Mutating a minibinder against a DUF4422 protein

The target is a DUF4422 domain-containing protein from Bacillota, possibly just one domain of it: MNIVLTKKQVEKLLEKAPVILPKKRNYYIETIKSHYTHSHYRKPLEVLRQVLKNDYPKYLSFFDDLMNKRSAHMFNMFIMKTPYFNEYCEFVFSVLSKVEKQIDISNYSVQEARVFGYLSELLMDTWINTKSDLSMDTLTNTNQVTYIECNWIQIGKRKLFKKALVFLKRKFLSNVGKDETHFSS

The starting design is a 66-residue minibinder: MKLKKFGFAVERIEDYVIGEFVVLPDKSREELADALVAGYLADGDYDDEEEAREAAEEFLDMLPEN

This is the structural model for those sequences.
């Protein structure tokens, strides 16, 4: 199995779908909600749901469905055609900015101060499954599927990119050396 | 330490983006660059500081802007 996509492979996949995602993370015996609440503070998750309920109601059922699943696209990584990225980016920032205004993380542990990384992991499938269901979305008005999964980890420049994130965490965040940041950030 | 911002680290190609959501420490570009250079050299990814600094600047160019 290849661990790095070439430019030609990416372009061929993008002819079939506008989004390429890593394969899903599988939690096996836990729902995603159960895993989140066992691993992290519950308040930010509660606020995220309230923001979706109040300001993004079309996404709420997809979020609730996601929280009951045992696997999802949790790696915060993607390849997207530019119009899809622009929409996803706007959605994620809009949602997380509203959450940021409603929680106080000043006294969180170093690990839990990364809460927006943990919340963002829940937004990919919330967004992508909404796009897959709403055929009236102007960005998905073709016969294409919305996304394709890849079974490999991108390495090379992206490997050095991932190492750079680890270096910054180690240097400026005291608890990085023990954690499994590739899967939980 | 307080995290300064969150956003998408991106590599832009003509009509698509390779991206990742990131949460960053509240540090200046220079502080981030120095930490990256030290890490790259310590792990042996580059032989000299000039190469490591070029790699650090390439990474920082991909990060969300303040």
């Amino acid at each position: 199995m290849n661990i790095v996509l070439t430019k030609k492979q990416v372009e061929k996949l993008l002819e079939k779908a506008p989004v390429i995602l890593p394969k899903k993370r599988n939690y096996y015996i836990e729902t995603i909600k159960s895993h989140y609440t066992h691993s992290h503070y519950r308040k930010p998750l509660e606020v995220l749901r309230q923001v979706l309920k109040n300001d993004y109601p079309k996404y709420l059922s997809f979020f609730d469905d996601l929280m009951n699943k045992r696997s999802a696209h949790m790696f915060n990584m993607f390849i997207m055609k530019t119009p899809y990225f622009n929409e996803y980016c706007e959605f994620v920032f809009s949602v997380l900015s509203k959450v940021e205004k409603q929680i106080d993380i000043s006294n969180y542990s170093v690990q839990e101060a990364r809460v927006f990384g943990y919340l963002s992991e829940l937004l990919m499938d919330t967004w992508i499954n909404t796009k897959s269901d709403l055929s009236m979305d102007t960005l998905t008005n073709t016969n294409q599927v919305t996304y394709i999964e890849c079974n490999w980890i991108q390495i090379g420049k992206r490997k050095l990119f991932k190492k750079a994130l680890v270096f910054l965490k180690r240097k400026f965040l005291s608890n990085v050396g023990k954690d499994e940041t590739h899967f939980s950030s | 330490m307080k995290l300064k911002k969150f956003g998408f680290a991106v590599e832009r190609i003509e009509d698509y983006v390779i991206g990742e959501f990131v949460v960053l420490p509240d540090k200046s570009r220079e502080e981030l660059a120095d930490a990256l250079v030290a890490g790259y050299l310590a792990d042996g990814d580059y032989d000299d500081e000039e190469e490591a600094r070029e790699a650090a600047e390439e990474f920082l160019d991909m990060l969300p802007e303040n």

The binder's second strand pairs with the target's backbone from N76 to T82. Its first strand lies against the target helix carrying F85, Y88 and F93, while its helices meet a greasy, lysine-studded stretch of the target from L160 to F172.

All structures and outcomes here are computed, so read every effect on binding as a prediction. Each round makes several mutations in the parent sequence, the best design so far, and they carry forward only if the variant improves on it. Mutations are always in the binder.

Round 1 makes A9L, D26E and M62N. A9 and M62 both rest on target F161, while D26 has no lasting contact. Is predicted binding preserved?

Result: No, it's greatly reduced. The model cannot place the variant reliably, leaving no contacts to explain why.

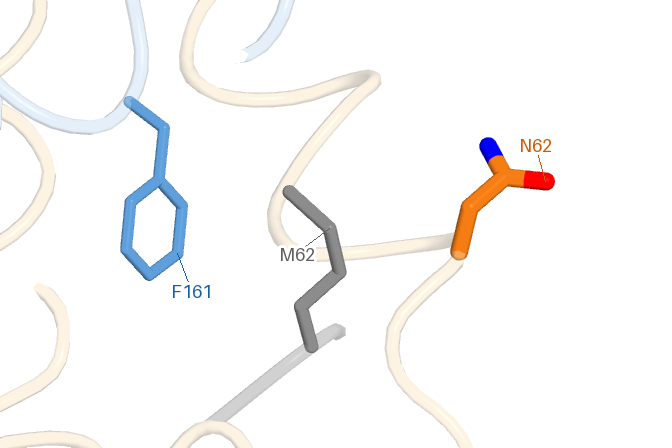
M62N near target F161, with the variant overlaid on the parent's pose; old side chains are gray, new ones orange and target residues blue. Each close-up shows one of several predicted models, with close polar atoms joined by dashes; the text goes by what most predictions agree on, which may be fewer bonds.

Round 2 makes R12Y, F21L and Y46F. R12 grazes target F85, Y46 meets target L160, and F21 fills a pocket of target N76, V92, L96, F116, G117 and S120. Is this variant expected to bind worse?

Result: Yes, worse. Y12 and F46 keep the old contacts, but L21 reaches only target N76 and S120. Leucine probably falls short of the pocket's hydrophobic wall.

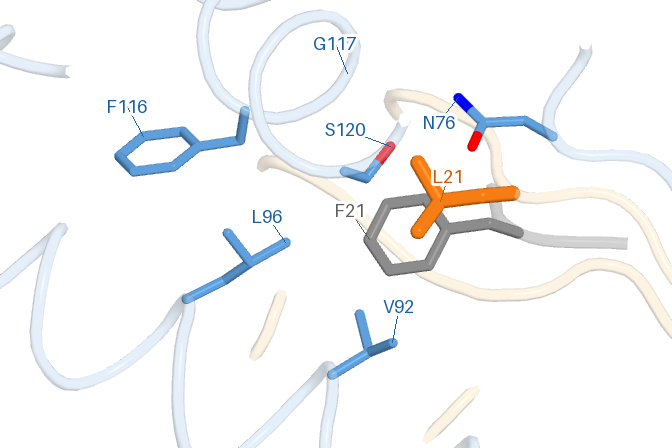
F21L among target N76, V92, L96, F116 and S120.

Round 3 makes D15I, Y16F and G19S. D15 forms a salt bridge with target K81, D15 and Y16 hydrogen-bond to target T82, and G19 pairs with target F78's backbone. Is the variant worse than its parent at modelled binding?

Result: Yes, far worse, with no dependable placement. Removing the charge and the hydroxyl, or crowding the glycine's space, could each disturb the strand pairing.

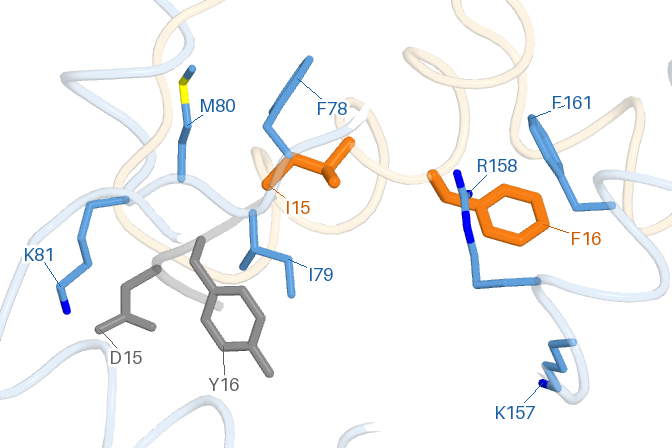
Y16F and D15I overlaid on the parent's pose, with target F78 to K81, K157, R158 and F161.

Round 4 makes I18M, L36A and Y40M. I18 touches target I79, L36 covers target A164, F167 and L168, and Y40 meets target L160 and F167. Do these changes make a weaker binder in the model?

Result: Yes, much weaker, and its position is uncertain. Shrinking L36 and losing the Y40 ring plausibly leave the target helix poorly covered.

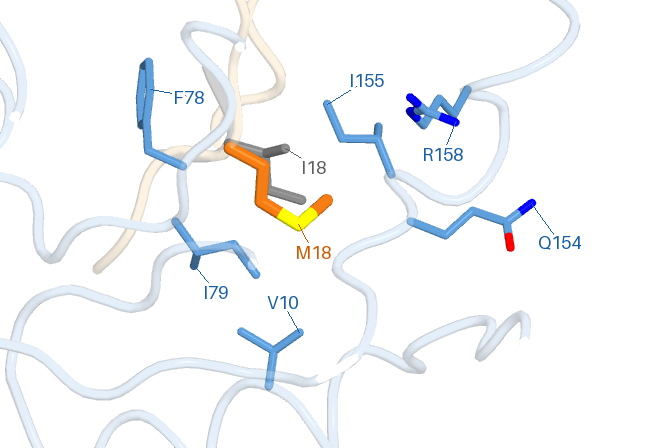
I18M near target V10, F78, I79, I155 and R158.

Round 5 makes G7A, L36I and P64N. G7 skims target F93, L36 lies against target A164, F167 and L168, and P64 makes no steady contact. Does predicted binding hold up?

Result: It holds and improves, making this the parent sequence. A7 still skims target F93, and N64 brushes target F85, C89 and F93. Yet I36 gives up target F167, and binder F59 loses target L168. The contacts don't explain the gain, though replacing glycine and proline may steady the strands they sit in.

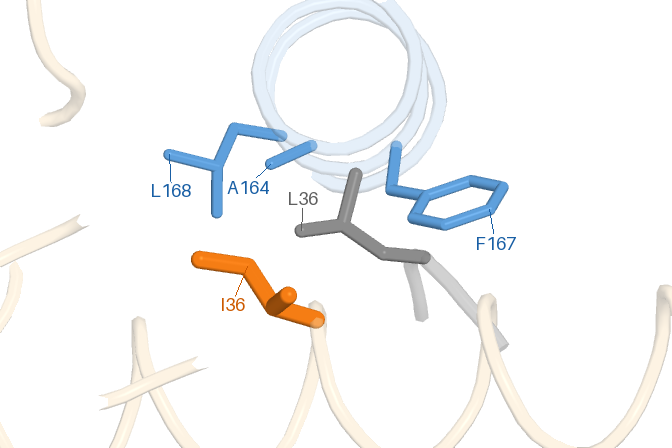
L36I beside target A164, F167 and L168.

Round 6 makes V17M, F21N and P25I. V17 pairs with target M80 and touches target F85, F21 occupies its pocket, and P25 leans on target F172 and L173. Should we expect worse binding?

Result: Yes, far worse. No trustworthy complex emerges. A small polar asparagine seems ill suited to the greasy pocket, though either other mutation could contribute.

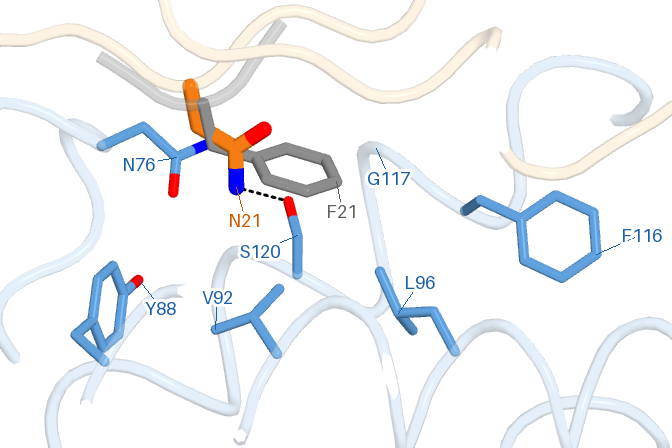
F21N with target N76, V92, L96, F116 and S120.

Round 7 makes F6I, V17I and L32Q. F6 nestles against target F93, L96 and F116, V17 against target F85, and L32 against target L168 and F172. Is this a poorer predicted binder than the parent?

Result: Yes, much poorer, and the binder shifts. I17 keeps its contacts, but Q32 loses both partners, and I6 and binder F21 both lose target F116. Thinning two hydrophobic patches at once is the likely cost.

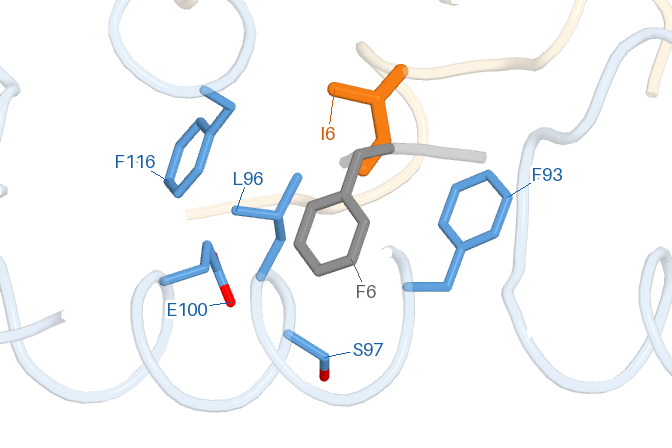
F6I near target F93, L96 and F116.

Round 8 makes E14W, D15Y and F21N. E14 forms a salt bridge with target K7 but sits near the like-charged target E11. D15 bridges to target K81, and F21 fills its pocket. Do the changes weaken computed binding?

Result: Yes, greatly, and the model finds no convincing fit. Two salt bridges and a pocket-filling ring go together, so the blame cannot be divided.

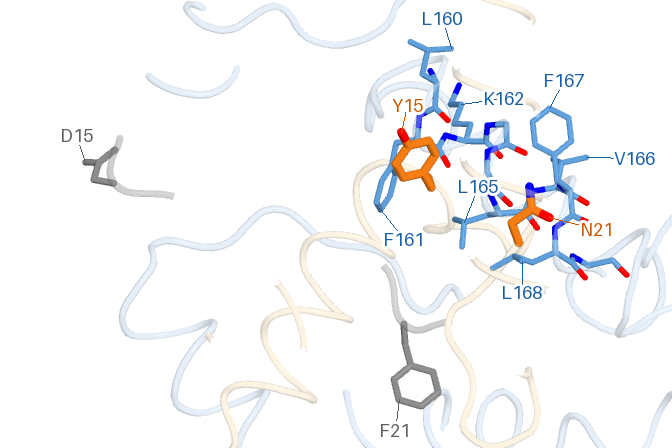
F21N and D15Y overlaid on the parent's pose, with target L160 to K169.

Round 9 makes F8W, I13K and K27I. F8 sits among target F78, F85, Y88, C89, V92 and F93. I13 grazes target K7, and K27 lies on target F172. Is binding predicted to be preserved?

Result: No, it's reduced. I27 keeps target F172, but W8 loses target F85, K13 touches nothing consistently, and binder F21 loses target F116. Tryptophan may fit awkwardly, and target K7 may repel the new lysine.

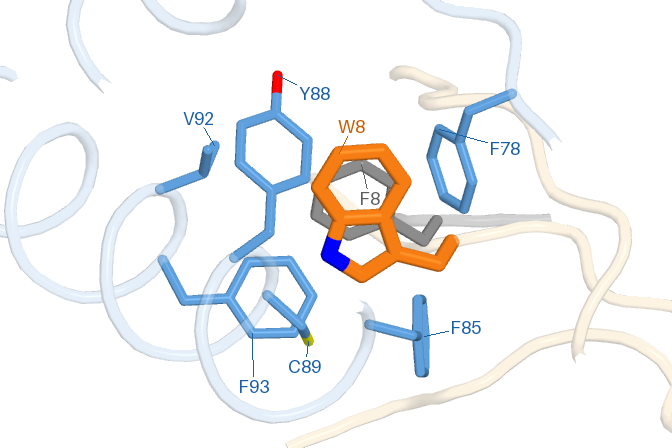
F8W among target F78, F85, Y88, C89, V92 and F93.

Round 10 makes A9L, D26E and M62N, the mutations of round 1, in the current parent. A9 and M62 touch target F161, and D26 has no regular partner. Will the variant bind worse in the model?

Result: No, better, and it becomes the parent sequence. L9 and N62 both meet target F161, and binder F59 regains target L168, though E26 sits near the like-charged target E100. Leucine may cover the F161 ring more fully. The reversal from round 1 suggests that these mutations depend on the changes made in round 5.

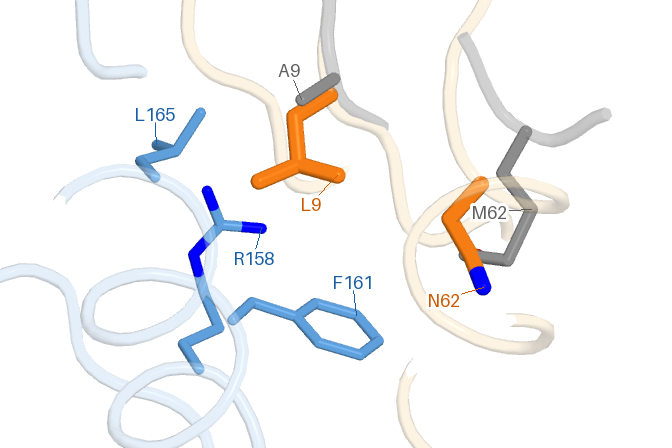
A9L and M62N with target R158, F161 and L165.

Round 11 makes L9A, V23T and D47E. L9 rests on target F161, V23 brushes target R114, F116 and G117, and D47 has no stable contact. Is the variant predicted to bind worse than its parent?

Result: Yes, worse. T23 meets target F116, and A9 makes a backbone hydrogen bond to target R158. But A9 and binder E58 both lose target F161, and binder F59 loses target L168, again suggesting that leucine helps in this background.

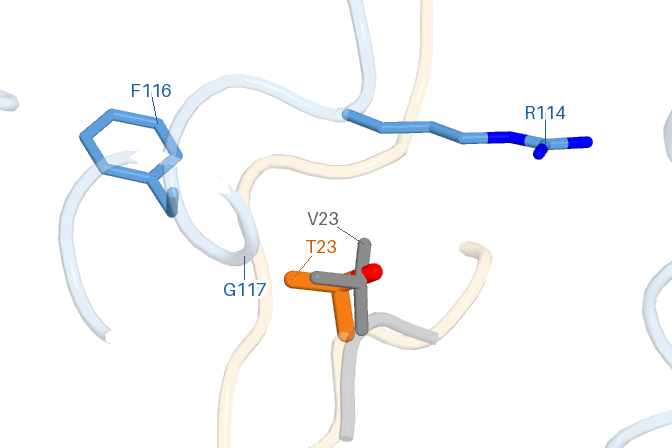
V23T near target R114, F116 and G117.

Round 12 makes F8W, F21V and L32I. F8 and F21 fill their hydrophobic pockets, and L32 spans target L168 and F172. Does this make a weaker predicted binder?

Result: Yes, much weaker. V21 retains only target N76, W8 loses target Y88, and I32 loses target F172. All three remain hydrophobic, so size and shape appear to matter too.

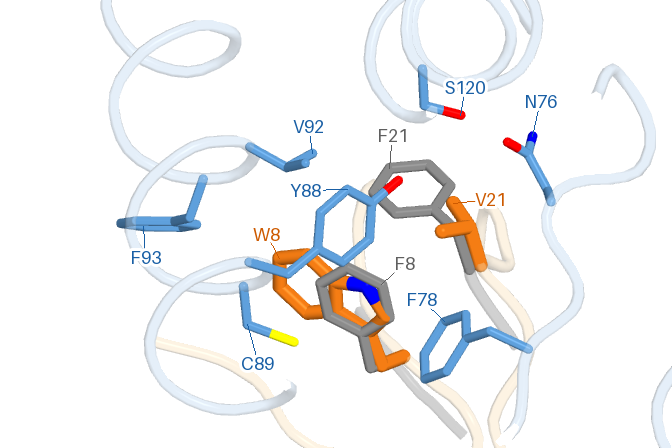
F8W and F21V with target N76, F78, Y88, V92 and F93.

Round 13 makes K5L, L24Q and N66S. K5 forms a salt bridge with target E100, L24 skims target L165 and L168, and N66 touches target F93. Is modelled binding maintained?

Result: No, it falls sharply, and the binder moves. L5 and S66 lose their contacts, Q24 just grazes target L160, and binder L9, V22 and P25 slip off target F161, L165 and F172. These peripheral residues may help hold the binder in position.

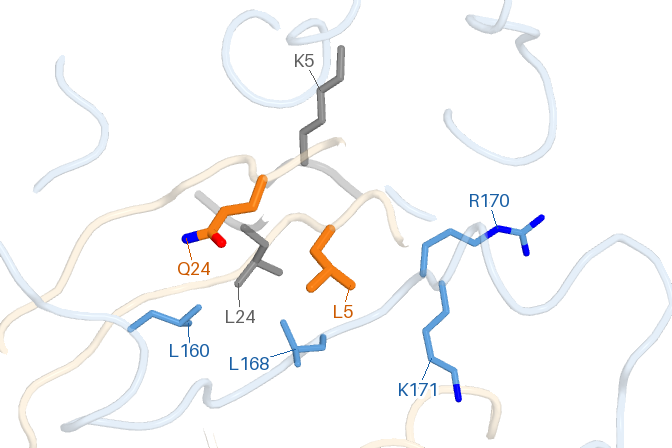
K5L and L24Q, with the parent overlaid on the new pose, and target L160, L168, R170 and K171.

Round 14 makes F59Y, N62P and E65A. F59 contacts target F161, A164, L165 and L168, N62 meets target F161, and E65 brushes target F93. Is binding expected to get worse?

Result: Yes, far worse. Y59 loses both target leucines, P62 and A65 lose their contacts, and binder N66 leaves target F93. A hydroxyl probably suits this oily patch poorly, and proline may distort the binder's helix.

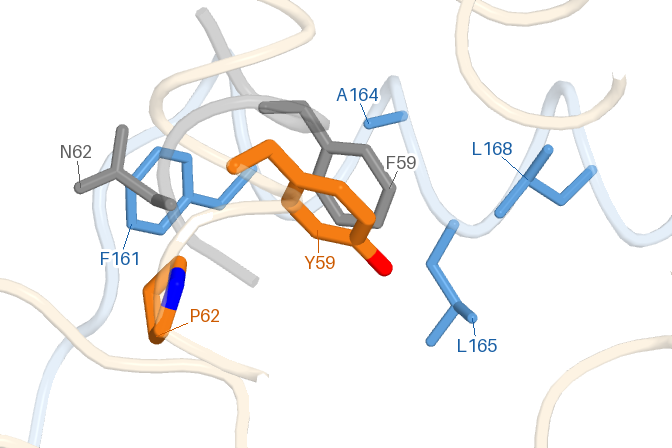
F59Y and N62P beside target F161, A164, L165 and L168.

Round 15 makes Y16V, P25I and E58Y. Y16 lies against target V10, L14 and I79 and hydrogen-bonds to target T82. P25 touches target L168 and F172, while E58 meets target F161 and bridges to target K157. Does the variant trail its parent in predicted binding?

Result: Yes, by a long way, with no reliable docking. Losing the tyrosine's reach, the proline's rigidity or the salt bridge could each be responsible.

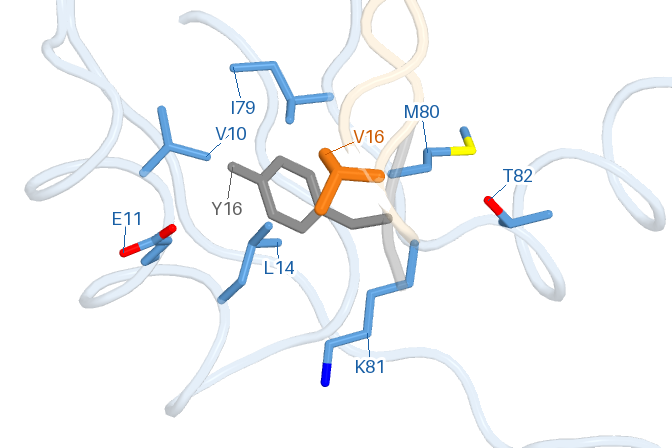
Y16V near target V10, L14, I79 and T82.

Round 16 makes F8Y, E20Q and Y40L. F8 fills its pocket, E20 forms salt bridges with target R158 and K162, and Y40 touches target L160 and F167 while hydrogen-bonding to the former's backbone. Do these changes give a weaker binder in the model?

Result: Yes, weaker. Y8 keeps the pocket contacts, but Q20 loses the salt bridges and L40 the hydrogen bond. Those polar losses are a likely cause, though burying the Y8 hydroxyl may also cost something.

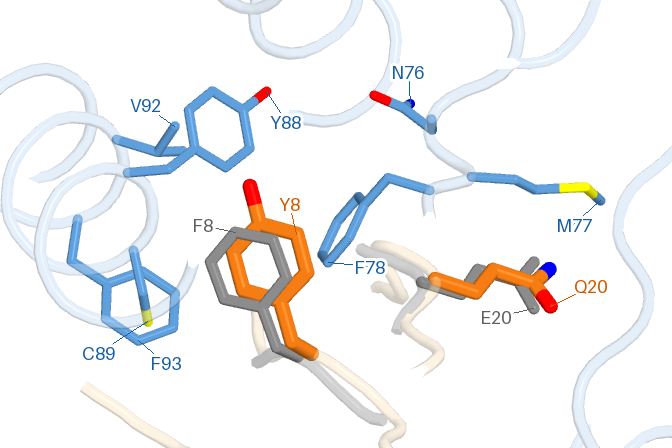
F8Y and E20Q with target M77, F78, Y88, V92 and F93.

Round 17 makes I13E, A38D and D43E. I13 grazes target K7, A38 has no lasting contact, and D43 touches target F167 and bridges to target K163. Is predicted binding preserved?

Result: Preserved and improved, so these mutations are kept. E13 forms a salt bridge with target K7, and the longer E43 swaps target K163 for R170 while staying on F167. D38 finds no partner, and binder V23 gains target Y108. Acidic side chains plausibly suit the site's basic rim.

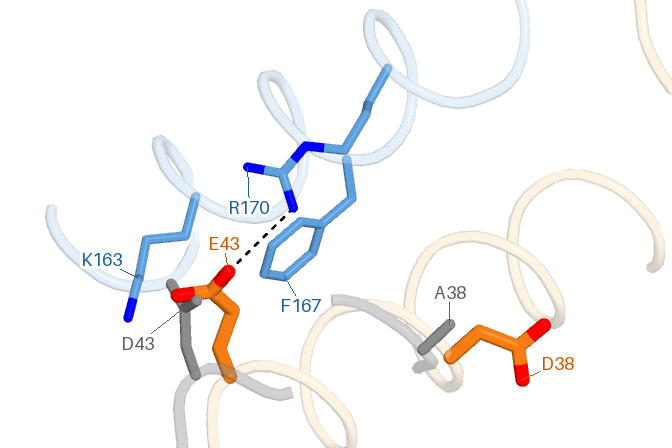
D43E and A38D with target K163, F167 and R170.

The round 17 variant is the best design overall, carrying G7A, A9L, I13E, D26E, L36I, A38D, D43E, M62N and P64N. It is predicted to bind far better than the start, with a confidently modelled interface: MKLKKFAFLVEREEDYVIGEFVVLPEKSREELADAIVDGYLAEGDYDDEEEAREAAEEFLDNLNEN

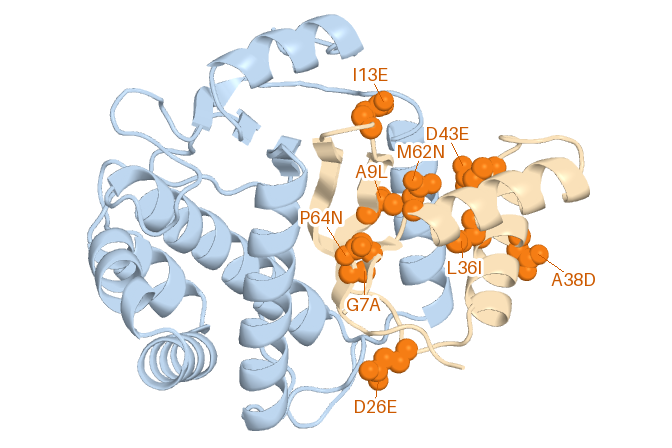
The final complex, with the target pale blue, the binder pale orange and mutated side chains as orange spheres.

So what does this target want? No mutation was tested alone, but the predictions favor a paired strand at binder positions 15 to 21, flanked by close-fitting hydrophobic side chains. They favor phenylalanine at binder positions 6, 8 and 21, facing the target surface around F93, V92 and L96. Against the target helix running from L160 to F172, they favor binder L9, P25, L32, I36 and F59. Binder Y16 and Y40 offer both a ring and a hydrogen bond.

Around that core, the predictions favor complementary charge: binder E13, D15, E20, E43 and E58 opposite target K7, K81, K162, R170 and K157, and binder K5 opposite target E100 and E112. They argue against shrinking F21, enlarging F8, putting polar groups on the hydrophobic patches and stripping away salt bridges. They also favor judging mutations in context, since the same set can hurt one parent sequence and help another.